Antibody variants against a Zn-ribbon domain-containing OB-fold protein

The starting design is an antibody Fv that sits across strands and loops of its target, a Zn-ribbon domain-containing OB-fold protein from Hyphomicrobiales. All structures and binding effects here are computed, and only experiments could confirm them.

Target sequence: MASLTEALDHQPETGAFWDALAQGRFLLRHCRTCERAHWYPRAVCPHCAGTDTEWREASGKGRIYSYSISRTVQPQYAIAYVTLAEGPTMMTNIVDGDLERIAIDAAVELAPGHSVEGTALPVFRLMCLERDED

Starting design: VH: QVELVQSGAEVKKPGESLKISCKGSRYTFTDSGIGWVRQAPGKGLEWMGEIDLYRNRIEYSPSFQGQVTISADKSISTAYLQWSSLKASDTAMYYCAREHLVYMSLRYWGQGTLVTVSS VL: DIALTQPASVSGSPGQSITISCTGTSNDNANMKYVSWYQQHPGKAPKLMIYEVSKRRSGVSNRFSGSKSGNTASLTISGLQAEDEADYYCSSVDTFGGIYVFGGGTKLTVL

Predicted structure:
């Protein structure tokens, strides 16, 4: 009942992100001054300290920059740094996939994911694409 | 070989409606996006919008928002571009293209549908 | 917003190298990371030649190469041949929302 709504109430600068994520939409903060997106989606731009920043709906697509697979626990899981198409790199989990397909530069997309309390989480899954002829 | 086959040429009058089609074959239709590209006679290419069939999302270029409707019927692997009221300025060649969702490129193109709107 | 500027025309003689430029109006986000180049012969659909700035599509001659410097991408065609005469378009993607933008196109004439 309270987890997502309570987060929105107590974190007004990020509330739009969590509300959109609950609807399967991924937002990033974009700075109009330096024209760069950033993660985590704070109102102040970490690149130029500017405050002229806005929410923009992002593609939810990215490439694995680096990863670590925990194989000693069950169920096994993967943590990855994902470079988003919009530029920022974020830490996340890779879900719903064959962990053996995880590789540097592998394509990923925003996936459904929730905390044990039911809060939507920004997690990613390997994209299942046809073989790239190029 | 991926193939996109578009519906045939159209000759219409201003104010008429029109729906043109783009049928994909020899690939998994729902694992890609379909973009629509306009080329007015003697002019350059203009991206109009896309339907992302993997994520079930439609996006329009700001220049075309509200001017056309993009849709698809997954059961027959077909995307559509639709006008409710054609204008003479809609006279153009219209291409569909399969978008690569990772490399962000228009990798496979239909043969084009010529739409002529004259009064 | 994003706009891409290309020269209206370029020309060269067989065997020469030519370069077509594509200049964006902004910025340092990912926009110029996804530059692609398309070749269009008269009456034909465009054909993807180069993607992600410099990657050549399978089956495209190694005479075609792409590069960028700052917010300007370039397509270079070496060993120019008569069949290279065509219109060439660059494109990029505004990564927010996946909005594609084309340059105005460049007519290449082989003399």
């Amino acid at each position: 009942m309270a987890s997502l709504t309570e987060a929105l109430d107590h974190q007004p600068e990020t509330g739009a992100f969590w509300d959109a994520l609950a609807q399967g939409r991924f937002l990033l903060r974009h700075c109009r001054t330096c024209e760069r997106a950033h993660w985590y989606p704070r109102a102040v731009c970490p690149h130029c300290a500017g405050t002229d920043t806005e929410w923009r709906e992002a593609s939810g697509k990215g490439r694995i920059y680096s990863y670590s697979i925990s194989r000693t626990v069950q169920p096994q899981y993967a943590i990855a740094y994902v470079t988003l198409a919009e530029g920022p790199t974020m830490m996340t989990n890779i879900v719903d996939g064959d962990l053996e397909r995880i590789a540097i530069d592998a394509a990923v997309e925003l996936a459904p994911g929730h905390s044990v309390e039911g809060t939507a989480l920004p997690v990613f899954r390997l994209m299942c694409l046809e073989r790239d002829e190029d | 070989q991926v193939e996109l086959v578009q519906s045939g040429a159209e000759v219409k009058k201003p104010g008429e409606s029109l729906k043109i089609s783009c049928k994909g074959s020899r690939y998994t239709f729902t694992d890609s996006g379909i973009g629509w590209v306009r080329q007015a006679p003697g002019k350059g290419l203009e991206w109009m919008g896309e339907i992302d069939l993997y994520r079930n999302r439609i996006e329009y270029s700001p220049s075309f928002q509200g001017q056309v409707t993009i849709s698809a019927d997954k059961s027959i692997s077909t995307a559509y571009l639709q006008w409710s009221s054609l204008k003479a300025s809609d006279t153009a060649m219209y291409y569909c293209a399969r978008e690569h969702l990772v490399y962000m490129s228009l990798r496979y193109w239909g043969q084009g549908t010529l739409v002529t709107v004259s009064s | 917003d994003i706009a891409l500027t290309q020269p209206a025309s370029v020309s060269g003689s067989p065997g020469q190298s030519i370069t077509i430029s594509c200049t964006g109006t902004s910025n340092d986000n990912a926009n110029m990371k996804y530059v692609s180049w398309y070749q269009q012969h008269p009456g034909k659909a465009p054909k993807l030649m180069i993607y992600e700035v410099s990657k050549r599509r399978s089956g495209v001659s190694n005479r075609f190469s792409g590069s960028k410097s700052g917010n300007t991408a370039s397509l270079t065609i070496s060993g120019l041949q008569a069949e290279d005469e065509a219109d060439y378009y660059c494109s990029s993607v505004d990564t927010f929302g996946g909005i594609y933008v084309f340059g105005g196109g460049t007519k290449l004439t082989v003399l």

Numbering is sequential along each chain, with no antibody scheme applied. Heavy-chain Arg98 and Arg107 form salt bridges with the target's acidic tail, Glu130 to Asp134, while heavy-chain Val102 rests on target Arg63, Ala107, Met127 and Leu129. Light-chain Glu52 pairs with target Arg63, and light-chain Thr95 and Phe96 meet a patch around target Glu86. Each mutant is compared with the parent sequence, meaning the best design so far.

1. Problem: If we put tyrosine in place of heavy-chain Arg107 and serine in place of light-chain Asn27, do we lose predicted affinity? Solution: Yes, it falls, and the parent sequence stays. Arg107 bridges to target Asp132 and Asp134, whereas Asn27 only grazes target Glu35. The mutant cannot be placed reliably. Losing a positive charge beside the acidic tail is a plausible cause, though neither edit is tested alone.

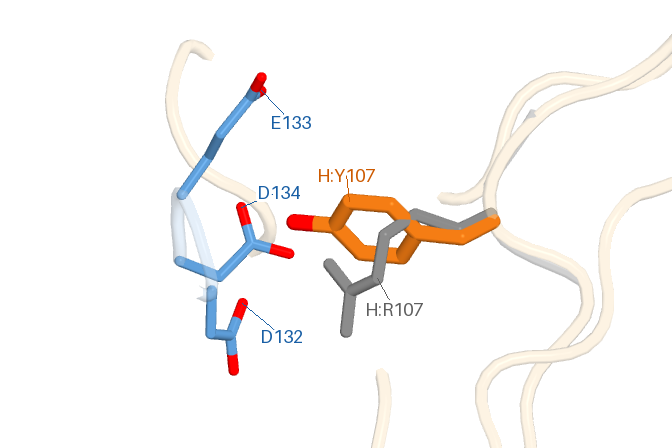
Tyrosine (orange) in place of heavy-chain Arg107 (gray), overlaid on the parent's pose, with target Asp132, Glu133 and Asp134 (blue). These views use one predicted model apiece and draw its polar contacts as dashes; the discussion ignores those that don't recur across predictions.

2. Problem: Up, down, or flat: how does arginine in place of heavy-chain Asp52 affect predicted binding? Solution: Down, so the edit is dropped. Asp52, in CDR-H2, lightly touches target Lys61. The mutant's position is uncertain, but a longer, positive side chain may repel that lysine.

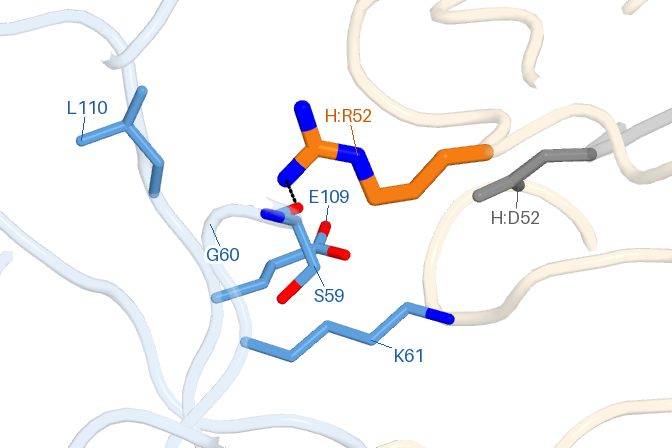
Arginine in place of heavy-chain Asp52, with target Lys61 and Glu109.

3. Problem: Can a mutant with asparagine in place of heavy-chain Asp31 and histidine in place of light-chain Ser26 out-bind the parent sequence? Solution: Yes, it is predicted to, and both edits carry forward. In CDR-H1, Asp31 only brushes target Cys128 and Leu129, while asparagine hydrogen-bonds to the Cys128 backbone and packs against Leu129. Its amide can donate a hydrogen bond, which aspartate cannot. His26, like serine, scarcely reaches target Glu35. Heavy-chain His100 and Leu101 also gain contacts. The pattern points toward Asn31, but the edits cannot be separated.

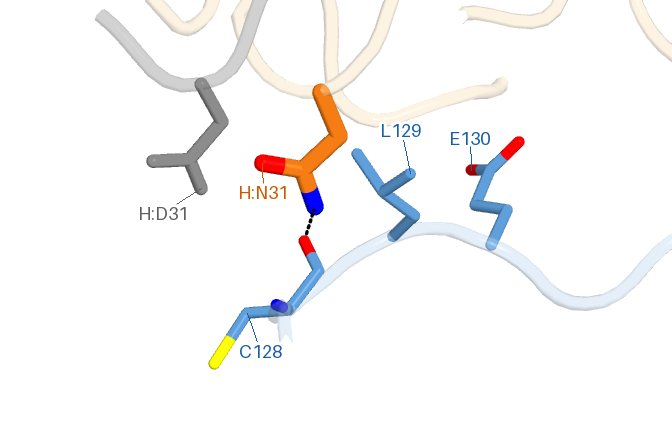
Asparagine in place of heavy-chain Asp31, with target Cys128, Leu129 and Glu130.

4. Problem: With aspartate in place of heavy-chain Asn31 and isoleucine in place of light-chain Asn29, is modelled binding tighter or looser? Solution: Looser, and neither edit is kept. Asn29 has no lasting target contact, while Asn31 bonds to the backbone of target Cys128. Removing that amide may explain the drop, but no dependable structure emerges, and isoleucine could contribute.

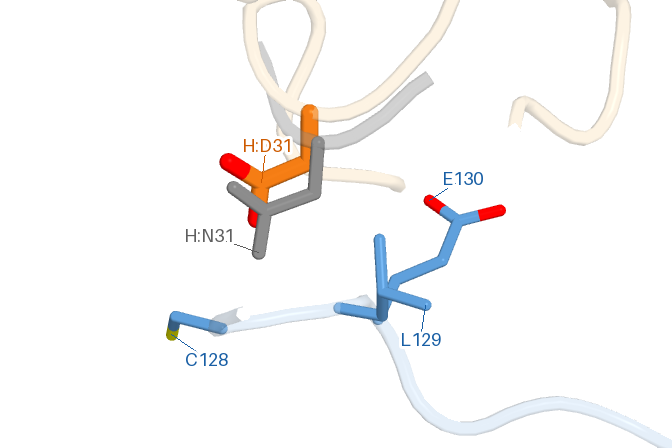
Aspartate in place of heavy-chain Asn31, with target Cys128, Leu129 and Glu130.

5. Problem: Does tryptophan in place of light-chain Asn29 improve predicted binding? Solution: Yes, and this mutant becomes the parent sequence. The previously unengaged CDR-L1 position now lies against target Arg36, plausibly because a broad aromatic ring suits arginine's flat, charged end. Elsewhere, heavy-chain Tyr54 loses its contacts with target Glu109, and heavy-chain Arg55 loses a like-charge approach to target Lys61.

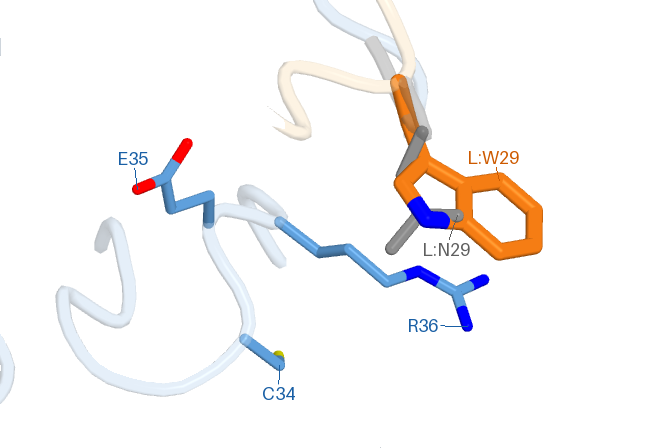
Tryptophan in place of light-chain Asn29, with target Cys34, Glu35 and Arg36.

6. Problem: If we put serine in place of light-chain Lys33, do we lose affinity? Solution: Yes, predicted affinity falls, so lysine stays. This CDR-L1 lysine just skims target Thr83, and serine makes no consistent contact. So faint a contact does not explain the loss.

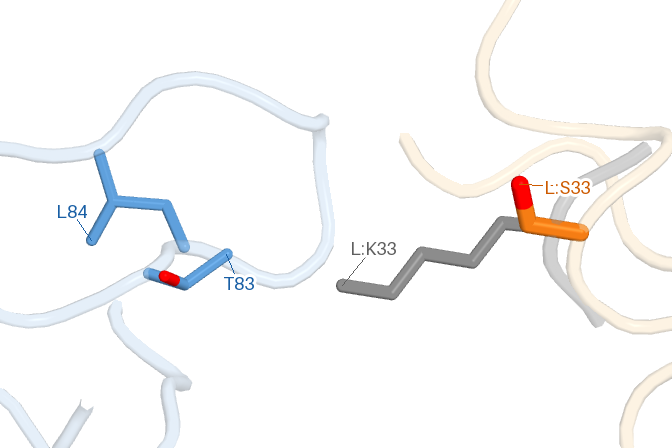
Serine in place of light-chain Lys33, with target Thr83 and Leu84.

7. Problem: Up, down, or flat: where does computed binding go with lysine in place of heavy-chain Arg55 and serine in place of light-chain His26? Solution: Far down, and both are discarded. Arg55, in CDR-H2, hydrogen-bonds to the backbone of target Ser59, packs against target Lys61 and forms a salt bridge with target Glu109. Lysine only grazes the last two, and serine loses histidine's faint touch on target Glu35. Heavy-chain Asp52 and Tyr54 gain contacts, while heavy-chain Tyr27 and Asn31 lose some. Charge alone may not replace arginine's reach and hydrogen bonding, although the paired edit leaves doubt.

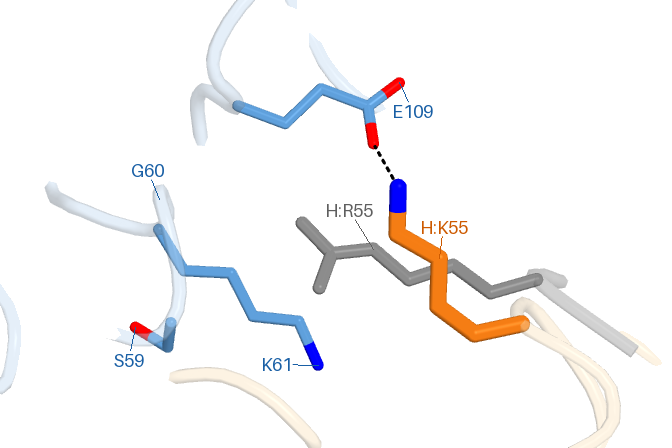
Lysine in place of heavy-chain Arg55, with target Ser59, Lys61 and Glu109.

8. Problem: Can a mutant with asparagine in place of heavy-chain Arg55 and aspartate in place of light-chain Glu52 out-bind the parent sequence? Solution: No, it is predicted to fall far short, and the parent stands. Arg55 forms a salt bridge with target Glu109, as Glu52 does with target Arg63. The shorter replacements might break both links, but the mutant has no trustworthy placement to confirm either.

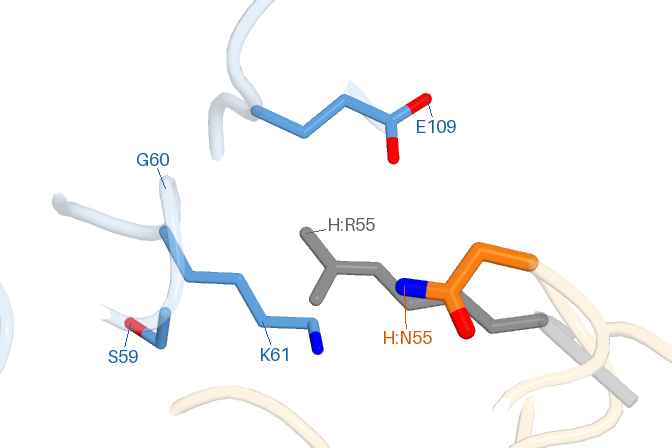
Asparagine in place of heavy-chain Arg55, with target Ser59, Lys61 and Glu109.

9. Problem: Does tyrosine in place of light-chain Thr95 make the antibody bind more tightly or more loosely? Solution: Much more loosely, by prediction, so threonine remains. In CDR-L3, it fits against target Ala85 and Glu86. The mutant's binding arrangement is unresolved; a bulky ring may not fit where the small side chain does.

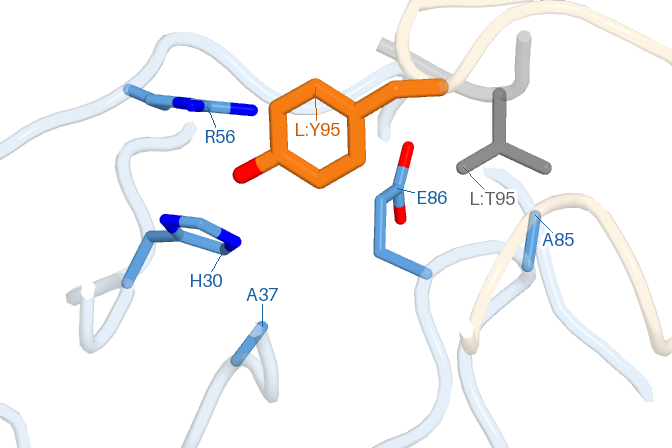
Tyrosine in place of light-chain Thr95, overlaid on the parent's pose, with target Arg56, Ala85 and Glu86.

10. Problem: Does histidine in place of heavy-chain Tyr103 improve binding? Solution: No, it makes predicted binding much worse and is set aside. Tyr103, in CDR-H3, leans on target Arg63. Histidine's smaller ring may cover that arginine poorly, though the modelled complex is too uncertain to show this.

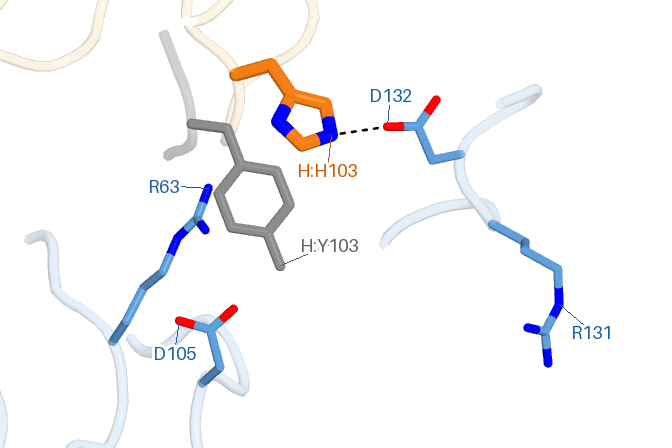
Histidine in place of heavy-chain Tyr103, with target Arg63, Asp105 and Asp132.

11. Problem: If we put asparagine in place of heavy-chain Ser105, do we lose affinity? Solution: No, we gain predicted affinity, and the edit joins the parent sequence. This CDR-H3 serine has no stable target partner, whereas asparagine hydrogen-bonds to target Asp132. The longer side chain probably brings a donor within reach of the carboxylate.

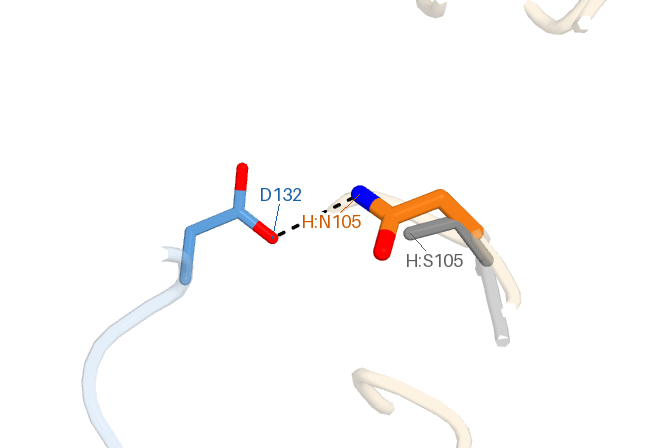
Asparagine in place of heavy-chain Ser105, with target Asp132.

12. Problem: Up, down, or flat: how does tyrosine in place of heavy-chain Arg55 affect expected binding? Solution: Down, so arginine is retained. Tyrosine still packs against target Lys61, without the like charge, but trades the salt bridge to target Glu109 for a hydrogen bond and loses the backbone bond to target Ser59. Heavy-chain Tyr54 regains target Glu109, while heavy-chain Tyr27 and Asn31 lose contacts. Taken with the lysine and asparagine mutants, this suggests the position needs charge and long-reaching donors together.

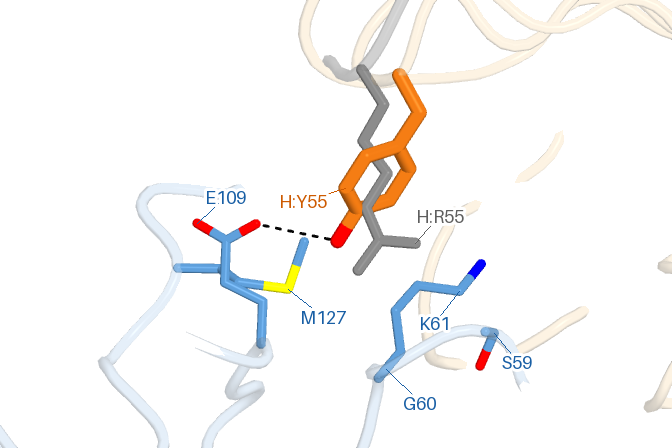
Tyrosine in place of heavy-chain Arg55, with target Ser59, Lys61 and Glu109.

13. Problem: Can a mutant with isoleucine in place of light-chain Val35 and histidine in place of light-chain Tyr51 out-bind the parent sequence? Solution: Yes, by prediction, and both edits are adopted. Neither residue at position 35 steadily touches the target. Framework Tyr51 brushes target Asp132 and Glu133, and histidine only the former. Elsewhere, heavy-chain Tyr108 gains a hydrogen bond to the backbone of target Glu133, and light-chain Arg57 gains packing and a salt bridge with target Asp134. The benefit may be indirect, through a better-seated tail, and cannot be assigned to either edit.

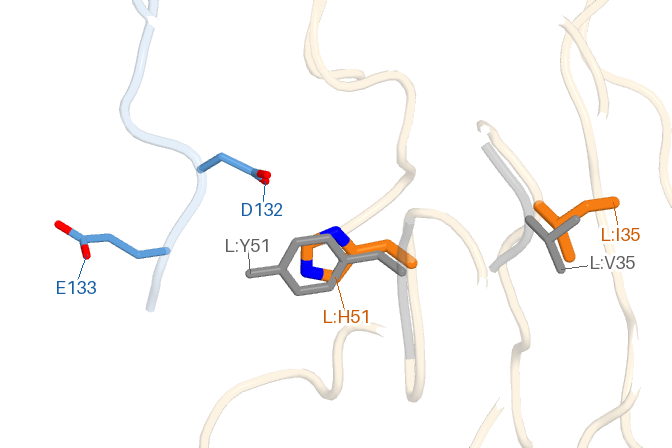
Histidine in place of light-chain Tyr51 and isoleucine in place of light-chain Val35, with target Asp132 and Glu133.

14. Problem: With tryptophan in place of heavy-chain Asn31 and tyrosine in place of light-chain Phe96, is modelled binding tighter or looser? Solution: Looser, leaving the parent sequence unchanged. Tryptophan preserves the packing and the main-chain bond to target Glu130 but loses the hydrogen bond to target Cys128. Tyrosine bonds to target His30 and still meets target Arg56 and Glu86, but gives up phenylalanine's packing on target Leu28, Ala37, Glu57 and Ala58. Heavy-chain Arg98 also shifts its salt bridge from target Glu130 to Asp132. Either edit could be responsible.

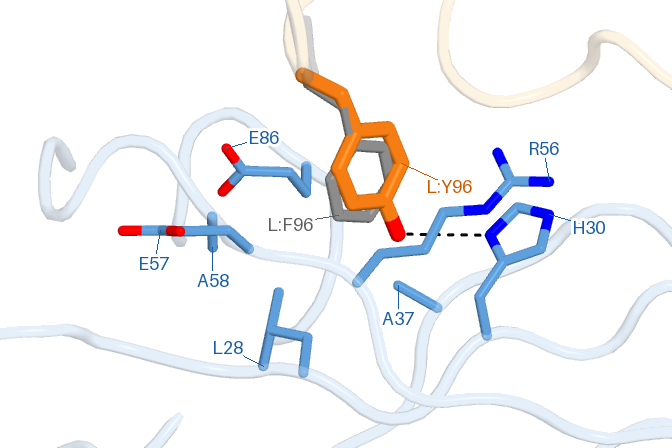
Tyrosine in place of light-chain Phe96, with target Leu28, His30, Ala37, Arg56 and Glu86.

The best design overall is mutant 13, predicted to bind far better than the start. It carries heavy-chain Asn31 and Asn105 and light-chain His26, Trp29, Ile35 and His51.

Final design: VH: QVELVQSGAEVKKPGESLKISCKGSRYTFTNSGIGWVRQAPGKGLEWMGEIDLYRNRIEYSPSFQGQVTISADKSISTAYLQWSSLKASDTAMYYCAREHLVYMNLRYWGQGTLVTVSS VL: DIALTQPASVSGSPGQSITISCTGTHNDWANMKYISWYQQHPGKAPKLMIHEVSKRRSGVSNRFSGSKSGNTASLTISGLQAEDEADYYCSSVDTFGGIYVFGGGTKLTVL

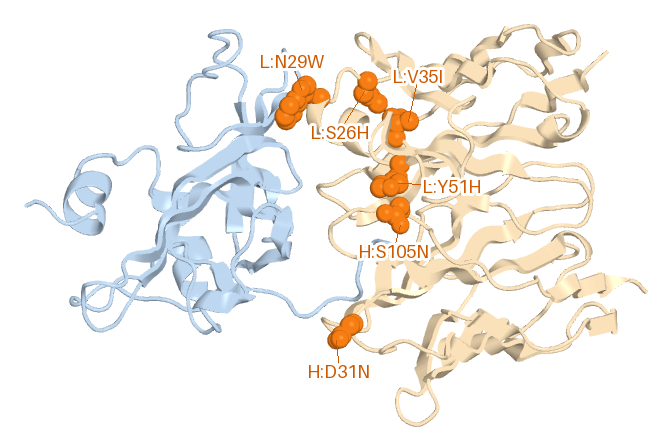
The final complex, with the target pale blue, the antibody pale orange and side chains that differ from the start as orange spheres.

The predictions favor positive charges and hydrogen-bond donors along the target's acidic tail, supplied by heavy-chain Arg98, Asn105 and Arg107 and light-chain Arg57. They favor large aromatic rings against target arginines: heavy-chain Tyr103 on Arg63 and light-chain Trp29 on Arg36. Arginine is preferred at heavy-chain position 55, facing target Ser59 and Glu109. With less certainty, because the edits come in pairs, they favor an amide at heavy-chain position 31 and phenylalanine at light-chain position 96. They argue against arginine at heavy-chain position 52, a bulky ring at light-chain position 95, and shortening light-chain Lys33 to serine.